Biochemist: The target ends in a tyrosine, the last of three in a row. What protein is this, and what is set against it?

Structural biologist: It is ribonuclease P protein component 4 from a Candidatus Helarchaeota archaeon, and the binder is a nanobody. Every structure and outcome here is a computed view of the interface, with no laboratory measurement behind it.

Biochemist: I'll number each chain sequentially, without an antibody scheme.

The target sequence: MANRIIKRKKFIKKIASEQIIVLFEQAKQIFKEDPGKSQRYTDMARAISKKCKARIPGQYKIQICRHCKSYLMPGKNCRIRIRSNKKRHMTITCFNCKKSTRYYY

The starting nanobody: QVQLQESGGGLVQSGGSLRLSCAASRNISGFVKFGWYRQAPGNQRELVASIFSNGYIIYVDSVKGRFTISRDIAENTVYLQMNSLNPEDTAVYYCKGELLRGNYLDEYWGKGTQVTVSS

Predicted starting complex, target first:
């Protein structure tokens, strides 16, 4: 009984992880043509991640504003800067909510 | 953990082309950013081009229109196509990958490949 439940949860999490990747790749591809649909795919991926407890890979975490959850496309709706004041870091500024997120080297 | 290996450097005449490759020892889809850097004798290492995980690309002005960065996730490889080379492009070229770990960016560097452009 418990072993079958664990095996089923693992399978669901695997499927969810695959769907999250597909949704983020679709969000990237459609962004120039339809930013609203891009955001919908991003929101769907986040909802799947929450429901199925499937982690969003790091490569996609940088593509979501930590504050307002907007899908981020540098040069369009966000800005990336590298700063070296005291500790070197990368700053991503979201133009939708005007907030910034820092990542340290 | 992750090893990056550049190849494709060499000697080329002015006006020529080279294609650099950066092979990763593991899946590059986990990285948030790759970059090519170069260092000429007596100079500091400088950015040449970057490609982010979402496909966003940055070039420094001196290489715009001549160089193209790309990646092939299936081959775990990042490329730098260099066209219309001139002697000022002579340098050791390095590949860098950046992996996100919490709020930190872990940097991985290749050993470099020499590019020499003759007059």
């Amino acid at each position: 009984m418990a072993n079958r439940i664990i095996k089923r949860k693992k399978f669901i999490k695997k499927i969810a992880s695959e769907q999250i990747i597909v949704l983020f790749e679709q969000a990237k591809q459609i962004f120039k043509e339809d930013p609203g649909k891009s955001q919908r795919y991003t929101d769907m991926a986040r909802a799947i991640s929450k429901k199925c407890k499937a982690r969003i890979p790091g490569q996609y975490k940088i593509q979501i504003c930590r504050h307002c959850k907007s899908y981020l496309m540098p040069g369009k709706n966000c800005r990336i800067r590298i700063r070296s004041n005291k500790k070197r870091h990368m700053t991503i500024t979201c133009f939708n909510c005007k907030k910034s997120t820092r990542y340290y080297y | 953990q992750v090893q990056l290996q550049e190849s494709g450097g060499g000697l080329v005449q002015s006006g020529g082309s080279l294609r650099l490759s950066c092979a990763a020892s593991r899946n590059i889809s986990g990285f948030v950013k790759f970059g090519w850097y170069r260092q000429a004798p007596g100079n500091q290492r400088e950015l040449v081009a970057s490609i982010f995980s979402n496909g966003y690309i940055i070039y420094v002005d001196s290489v715009k229109g001549r160089f193209t960065i790309s990646r092939d996730i299936a081959e775990n490889t990042v490329y730098l196509q260099m066209n219309s080379l001139n002697p000022e492009d002579t340098a050791v070229y390095y590949c860098k990958g950046e992996l996100l770990r919490g709020n930190y960016l872990d940097e991985y560097w290749g050993k470099g490949t020499q590019v020499t452009v003759s007059s």

How do they meet?

Structural biologist: The binder's CDR3 pairs backbone to backbone with target Tyr104 and lies against that final tyrosine, Tyr105. CDR1 and CDR2 reach the target's Gln59, Ile62 and Gln63, and a nonpolar patch including Pro74, Ile80 and Met90.

Biochemist: What does the mutant Y56W/L105F do?

Structural biologist: It is predicted to be neutral, so the starting design stays. In CDR2, Trp56 keeps the tyrosine's contact with target Pro74 and adds Ile80. In CDR3, Phe105 keeps the leucine's contacts and adds target Ile62. Binder Asn54 slips off target Gln63, however, and the larger rings bring no net gain.

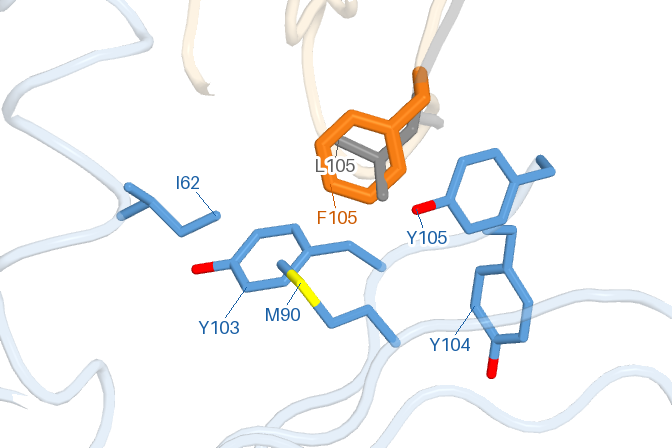
L105F beside target Ile62, Met90 and Tyr103 to Tyr105, with the old side chain gray, the new one orange and the target's residues blue. The close-ups each come from a single predicted structure, whose polar contacts are dashed; the text goes by what most predictions agree on, which may be fewer bonds.

Biochemist: And K33L/N54Q?

Structural biologist: This pair is predicted to be beneficial and becomes the best design so far. Asn54 simply rested against target Gln63. The longer Gln54 also reaches Met73 and hydrogen-bonds to Tyr71 and the Leu72 backbone. In CDR1, Lys33 grazed target Ile82 and Tyr105, while Leu33 grazes Met90. Binder Gly102 gains a backbone hydrogen bond to target Arg66, and binder Ser53 loses its bond to the Gln59 backbone. Both the added reach and the removal of a charge near nonpolar residues could help.

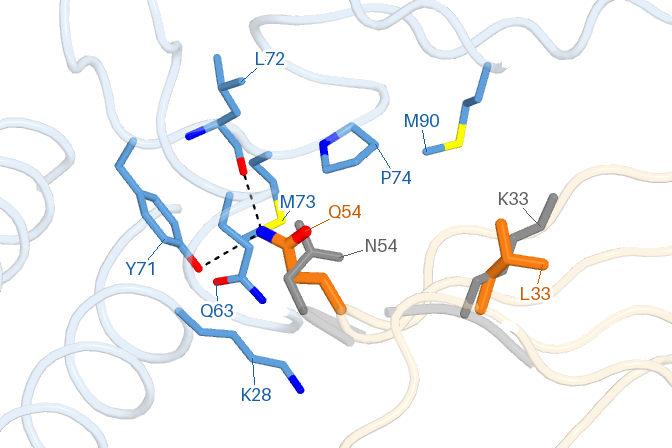
N54Q and K33L with target Gln63, Tyr71, Leu72, Met73 and Met90.

Biochemist: With those carried forward, what about F52Y?

Structural biologist: The substitution is predicted to be deleterious. Phe52 in CDR2 lies against target Ile80 and Met90, and tyrosine keeps only Ile80. In this design, the hydroxyl may be awkward to fit among nonpolar side chains.

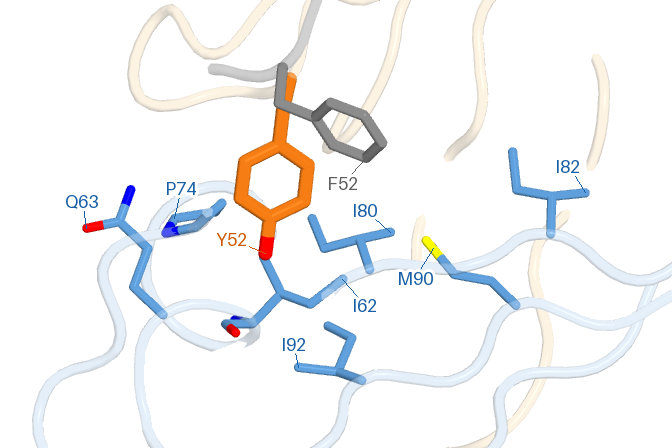
F52Y among target Ile62, Pro74, Ile80 and Met90.

Biochemist: How does S29R/L33I fare in CDR1?

Structural biologist: It is predicted to be strongly deleterious, with no reliable placement of the binder. Ser29 only brushed target Gln59, and Leu33 Met90, so lost contacts explain little. Arginine's bulk or isoleucine's branching might disturb the loop.

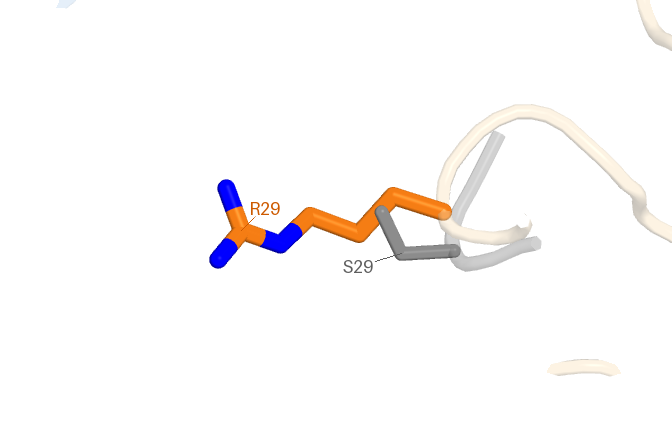
S29R laid onto the earlier design's pose, with no target residue close enough to be drawn.

Biochemist: What of L105M/E107W in CDR3?

Structural biologist: That mutant is predicted to be deleterious. Met105 keeps the leucine's backbone pairing and its contacts with target Met90, Tyr103 and Tyr105, adding side-chain contact with Tyr104. Trp107 still meets target Tyr105 but cannot make Glu107's salt bridge to Arg88. The missing charge pair is a plausible cause, though it isn't isolated.

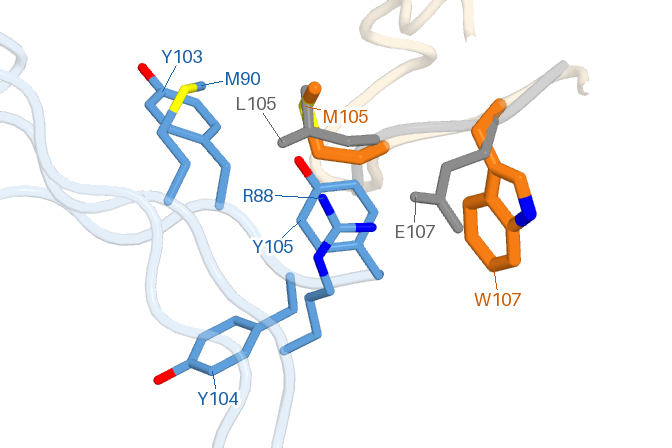
L105M and E107W with target Arg88, Met90 and Tyr103 to Tyr105.

Biochemist: And L100N/N103D, in the same loop?

Structural biologist: Together they are predicted to be severely deleterious, and the complex becomes uncertain. Leu100 covered target Gly58 and Tyr103, a job that polar asparagine probably does poorly. Asn103 hydrogen-bonded to target Arg66 and paired with the backbone of target Tyr104. Aspartate looks reasonable beside an arginine, but the pair fails regardless.

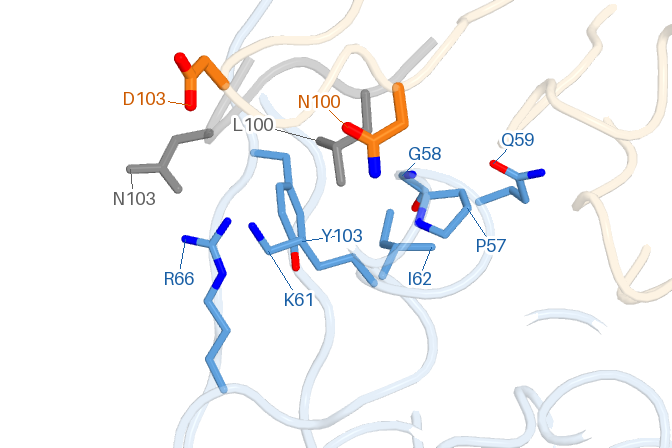
N103D and L100N laid onto the earlier design's pose, near target Gly58, Arg66 and Tyr103.

Biochemist: What happens with Q54E/Y104N?

Structural biologist: The effect is predicted to be strongly deleterious, leaving no trustworthy binding mode. Glutamate lacks the amide with which Gln54 can donate a hydrogen bond to the target's Leu72 backbone. Asparagine removes the ring that binder Tyr104 laid against target Tyr104. Either loss could matter.

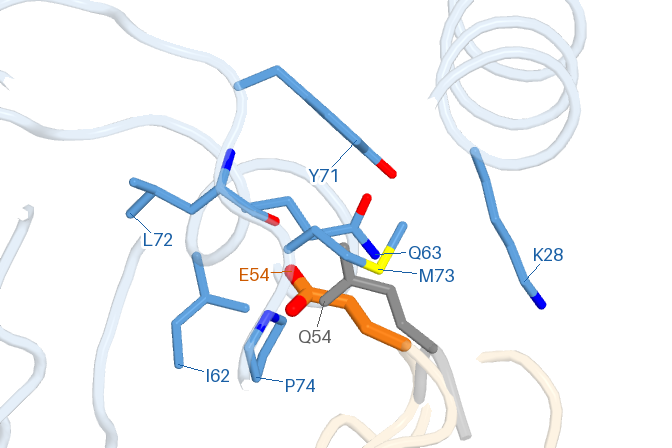
Q54E laid onto the earlier design's pose, beside target Gln63, Tyr71, Leu72 and Met73.

Biochemist: Take Q54Y/Y56M, both in CDR2.

Structural biologist: This mutant is predicted to be highly deleterious. Tyr54 gives up the glutamine's bonds to target Tyr71 and Leu72, bonding instead to the Ile62 backbone and touching Pro74, Ile80 and Ile92. Met56 only skims target Ile80, where Tyr56 covered Pro74 and Gly75. Binder Ser29, Ser53 and Arg71 gain contacts with target Gln59, but Phe52 leaves Ile80 and Met90, and Ser53 loses its bond to Gln63. The new ring seems to take Phe52's place, so its many contacts may come at a neighbor's expense.

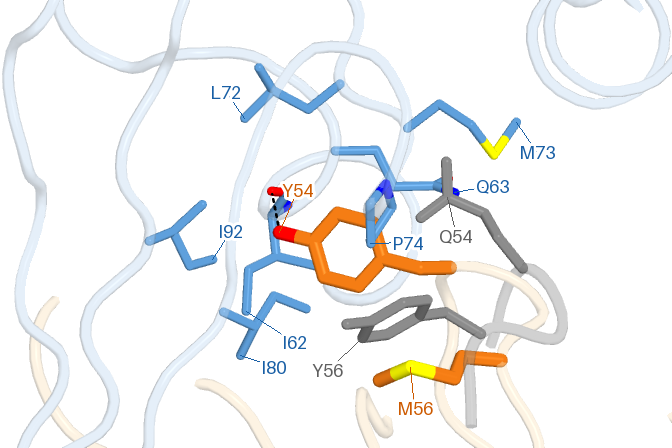
Q54Y and Y56M with target Ile62, Gln63, Pro74, Ile80 and Ile92.

Biochemist: What does E98D do?

Structural biologist: It is predicted to be beneficial and joins the best design so far. Like the glutamate, Asp98 in CDR3 touches and hydrogen-bonds to target Tyr105. Binder Lys96 now bonds to that tyrosine too. I infer that the shorter acid leaves the lysine better placed.

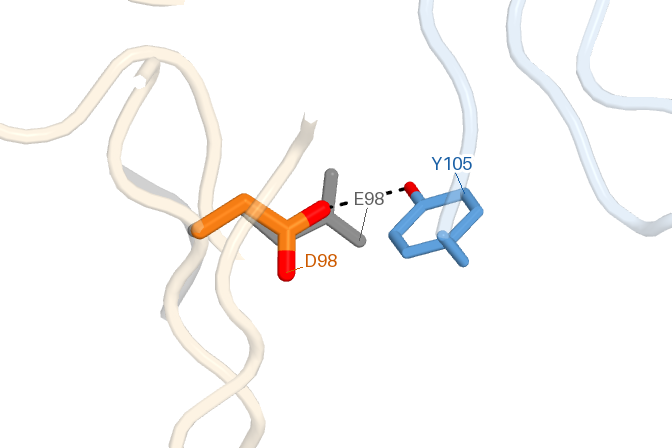
E98D beside target Tyr105.

Biochemist: From there, S29G/V32K?

Structural biologist: These CDR1 substitutions are predicted to be strongly deleterious, and the binder finds no convincing position. Ser29 bonded to target Gln59 through its backbone, and Val32 sat against Ile62. Glycine may loosen the loop, while lysine would bring a charge to a nonpolar contact.

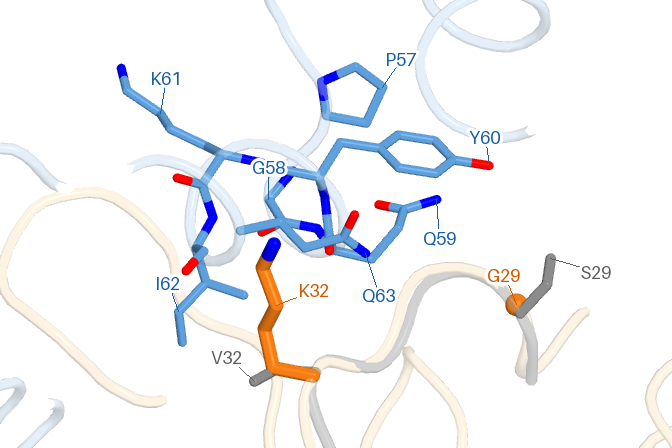
V32K and S29G laid onto the earlier design's pose, near target Gln59, Lys61 and Ile62.

Biochemist: How about G30S/F52S?

Structural biologist: The pair is predicted to be severely deleterious, with no dependable complex. Gly30 in CDR1 hardly met target Gln59, whereas Phe52 rested on Ile80. Shrinking that ring to serine probably leaves the nonpolar patch uncovered.

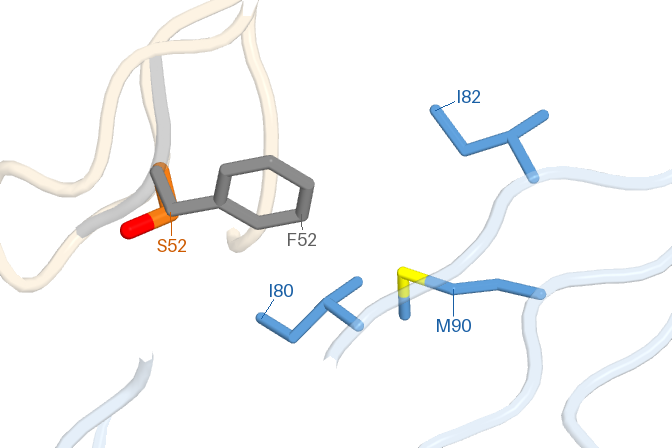
F52S laid onto the earlier design's pose, with target Ile80, Ile82 and Met90.

Biochemist: And Y56F/I58E in CDR2?

Structural biologist: It is predicted to be deleterious. Phe56 keeps target Pro74 but loses Gly75. Ile58 lightly touched target Ile80, and Glu58 finds no lasting partner. Binder Gln54 gains a backbone bond to target Lys28 but leaves Met73. The missing hydroxyl or an acid near the nonpolar patch could be responsible.

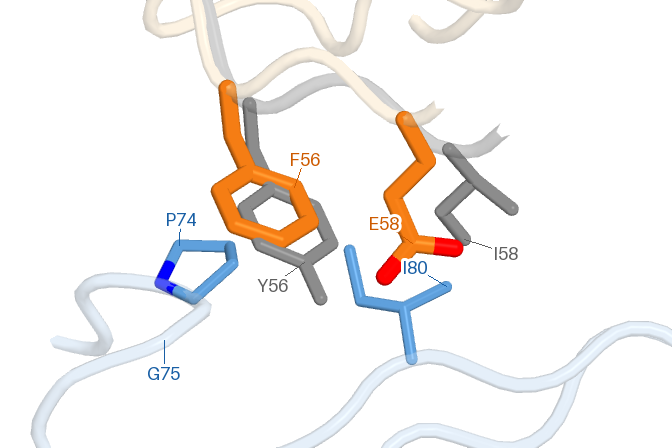
Y56F and I58E with target Pro74, Gly75 and Ile80.

Biochemist: What comes of G30S/S53T?

Structural biologist: This mutant is predicted to be beneficial, and both substitutions enter the best design so far. Ser30, like glycine, only grazes target Gln59. Ser53 had become loosely engaged, but Thr53 nestles against Gln59 and hydrogen-bonds to its backbone and to Gln63. Binder Leu33, Phe52 and Ile58 gain contacts with target Ile82, Ile92 and Ile80, respectively. Threonine's methyl may steady the hydroxyl and seat CDR2, though Ser30 could contribute. This also points to F52S as the likelier problem in G30S/F52S.

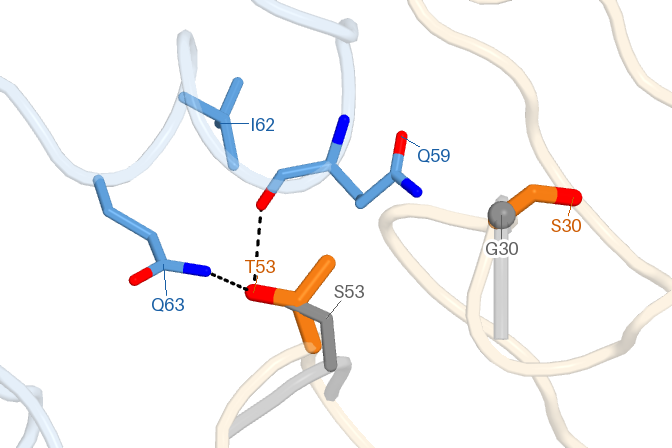
S53T and G30S with target Gln59, Ile62 and Gln63.

Biochemist: On that background, S30Y/G102E?

Structural biologist: The combination is predicted to be deleterious. Tyr30 still just brushes target Gln59. Glu102 in CDR3 keeps the glycine's backbone bond to target Arg66 without adding a salt bridge. Binder Thr53 gains contact with target Gln63, but Leu33 loses Ile82 and Met90, and Phe52 loses Ile62. The added bulk may shift the binder off its nonpolar contacts.

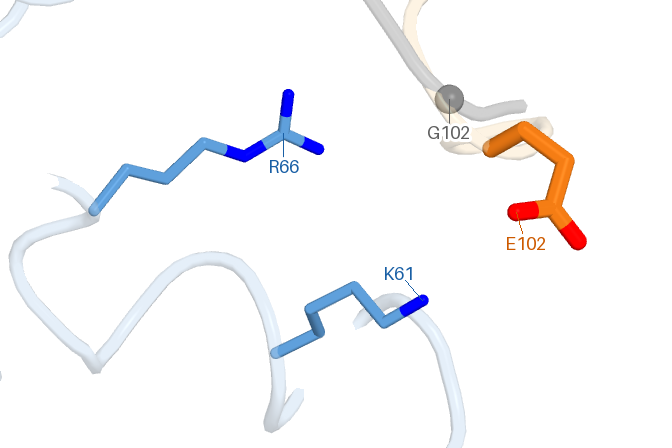
G102E near target Lys61 and Arg66.

Biochemist: What about G102R/L105Y?

Structural biologist: It is predicted to be strongly deleterious, and the docking is no longer credible. An arginine replacing binder Gly102 would approach target Arg66, risking repulsion. A tyrosine replacing binder Leu105 must fit among target Met90, Tyr103 and Tyr105. Phenylalanine was tolerated there in an earlier pair, so ring size alone seems an unlikely explanation.

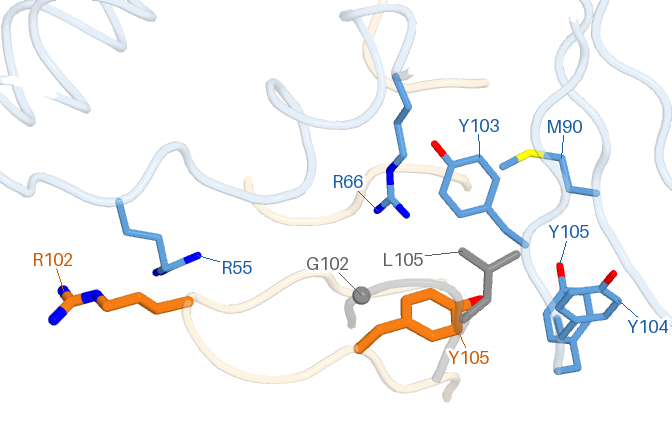
L105Y and G102R laid onto the earlier design's pose, near target Arg66, Met90, Tyr103 and Tyr105.

Biochemist: How does F52W compare?

Structural biologist: Tryptophan is predicted to be deleterious. It keeps Phe52's contacts with target Ile62, Pro74, Ile80 and Ile92 and adds Met90. But binder Thr53 now leans on target Gln63 without hydrogen-bonding to it. The larger ring may nudge its neighbor out of line.

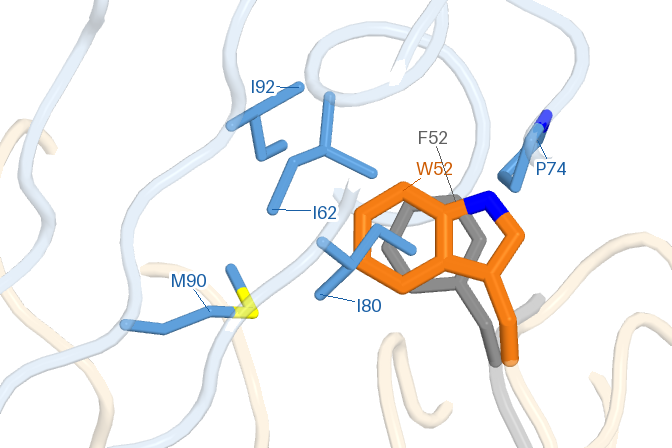
F52W among target Ile62, Pro74, Ile80, Met90 and Ile92.

Biochemist: And F52Y on this background?

Structural biologist: Here it is predicted to be neutral, so Phe52 stays. Tyrosine keeps target Ile62, Pro74 and Ile80 but loses Ile92. Binder Thr53 again trades its Gln63 bond for simple contact, and Ile58 leaves Ile80. The contacts don't explain why this costs nothing overall, and the lost bond alone evidently cannot account for the tryptophan result. Tolerance of the hydroxyl seems to depend on the surrounding design.

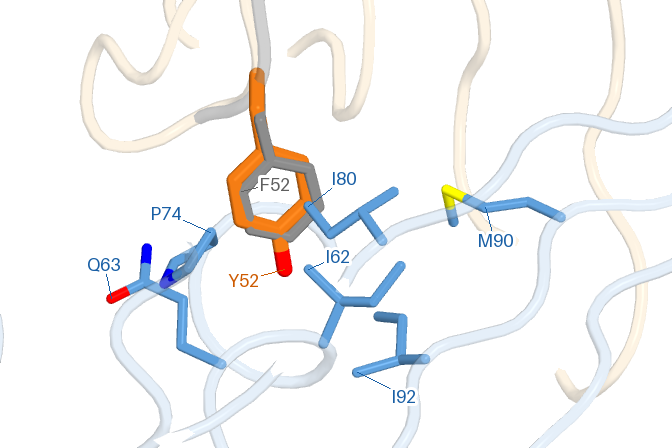
F52Y with target Ile62, Gln63, Pro74, Ile80 and Ile92.

Biochemist: What does T53D/Y56F do?

Structural biologist: That mutant is predicted to be severely deleterious, with no well-defined complex. Aspartate cannot donate hydrogen bonds as Thr53's hydroxyl can at target Gln59 and Gln63. Phe56 lacks the hydroxyl of the tyrosine that covered Pro74 and Gly75. Y56F did less harm in its other pairing, so I suspect the aspartate, without proof.

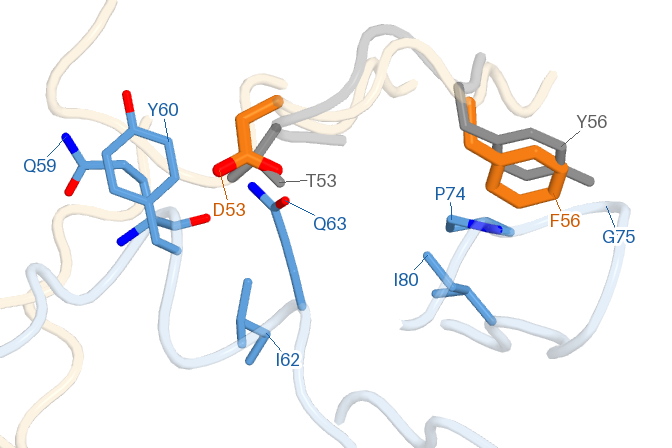
Y56F and T53D laid onto the earlier design's pose, near target Gln59, Gln63, Pro74 and Gly75.

Biochemist: Which design comes out best overall?

Structural biologist: The one carrying G30S/K33L/S53T/N54Q/E98D. It is predicted to be far better than the start, with a confidently modelled interface.

Its sequence: QVQLQESGGGLVQSGGSLRLSCAASRNISSFVLFGWYRQAPGNQRELVASIFTQGYIIYVDSVKGRFTISRDIAENTVYLQMNSLNPEDTAVYYCKGDLLRGNYLDEYWGKGTQVTVSS

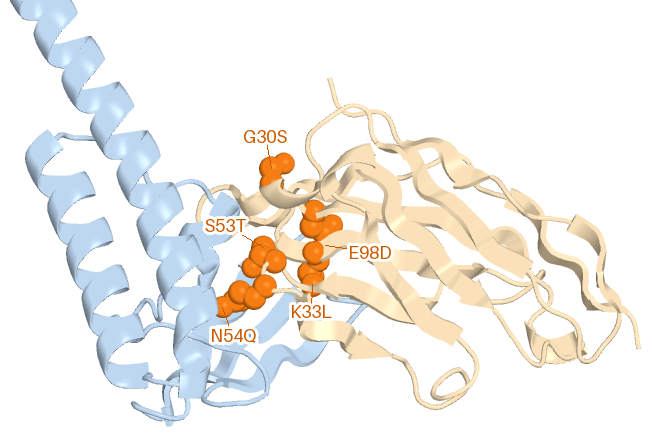
The whole final complex, with the target pale blue, the binder pale orange and the side chains that differ from the start as orange spheres.

Biochemist: So what does this target want from a binder?

Structural biologist: The predictions favor a nonpolar center: binder Phe52 against target Ile62, Pro74, Ile80 and Ile92, surrounded by Val32, Leu33 and Ile58, with Tyr56 over Pro74 and Gly75. Beside it they favor uncharged hydrogen bonders, Thr53 for target Gln59 and Gln63, and Gln54 for Tyr71 and the Leu72 backbone.

In CDR3, they favor keeping Asn103 and Leu105 paired with the backbone of target Tyr104, with Leu100 and the binder's own Tyr104 covering the target's aromatic rings. Gly102 and Asn103 serve target Arg66, the short acid Asp98 and Lys96 engage target Tyr105, and Glu107 pairs with Arg88.

They disfavor tryptophan at binder position 52 and, on evidence from paired substitutions only, serine there, charges at 32, 53, 54, 58 or 102, a ring at 54, small polar residues at 100 or 104, and loss of the acid at 107. In these predictions, modest changes that keep neighboring residues seated do better than larger side chains that merely touch more.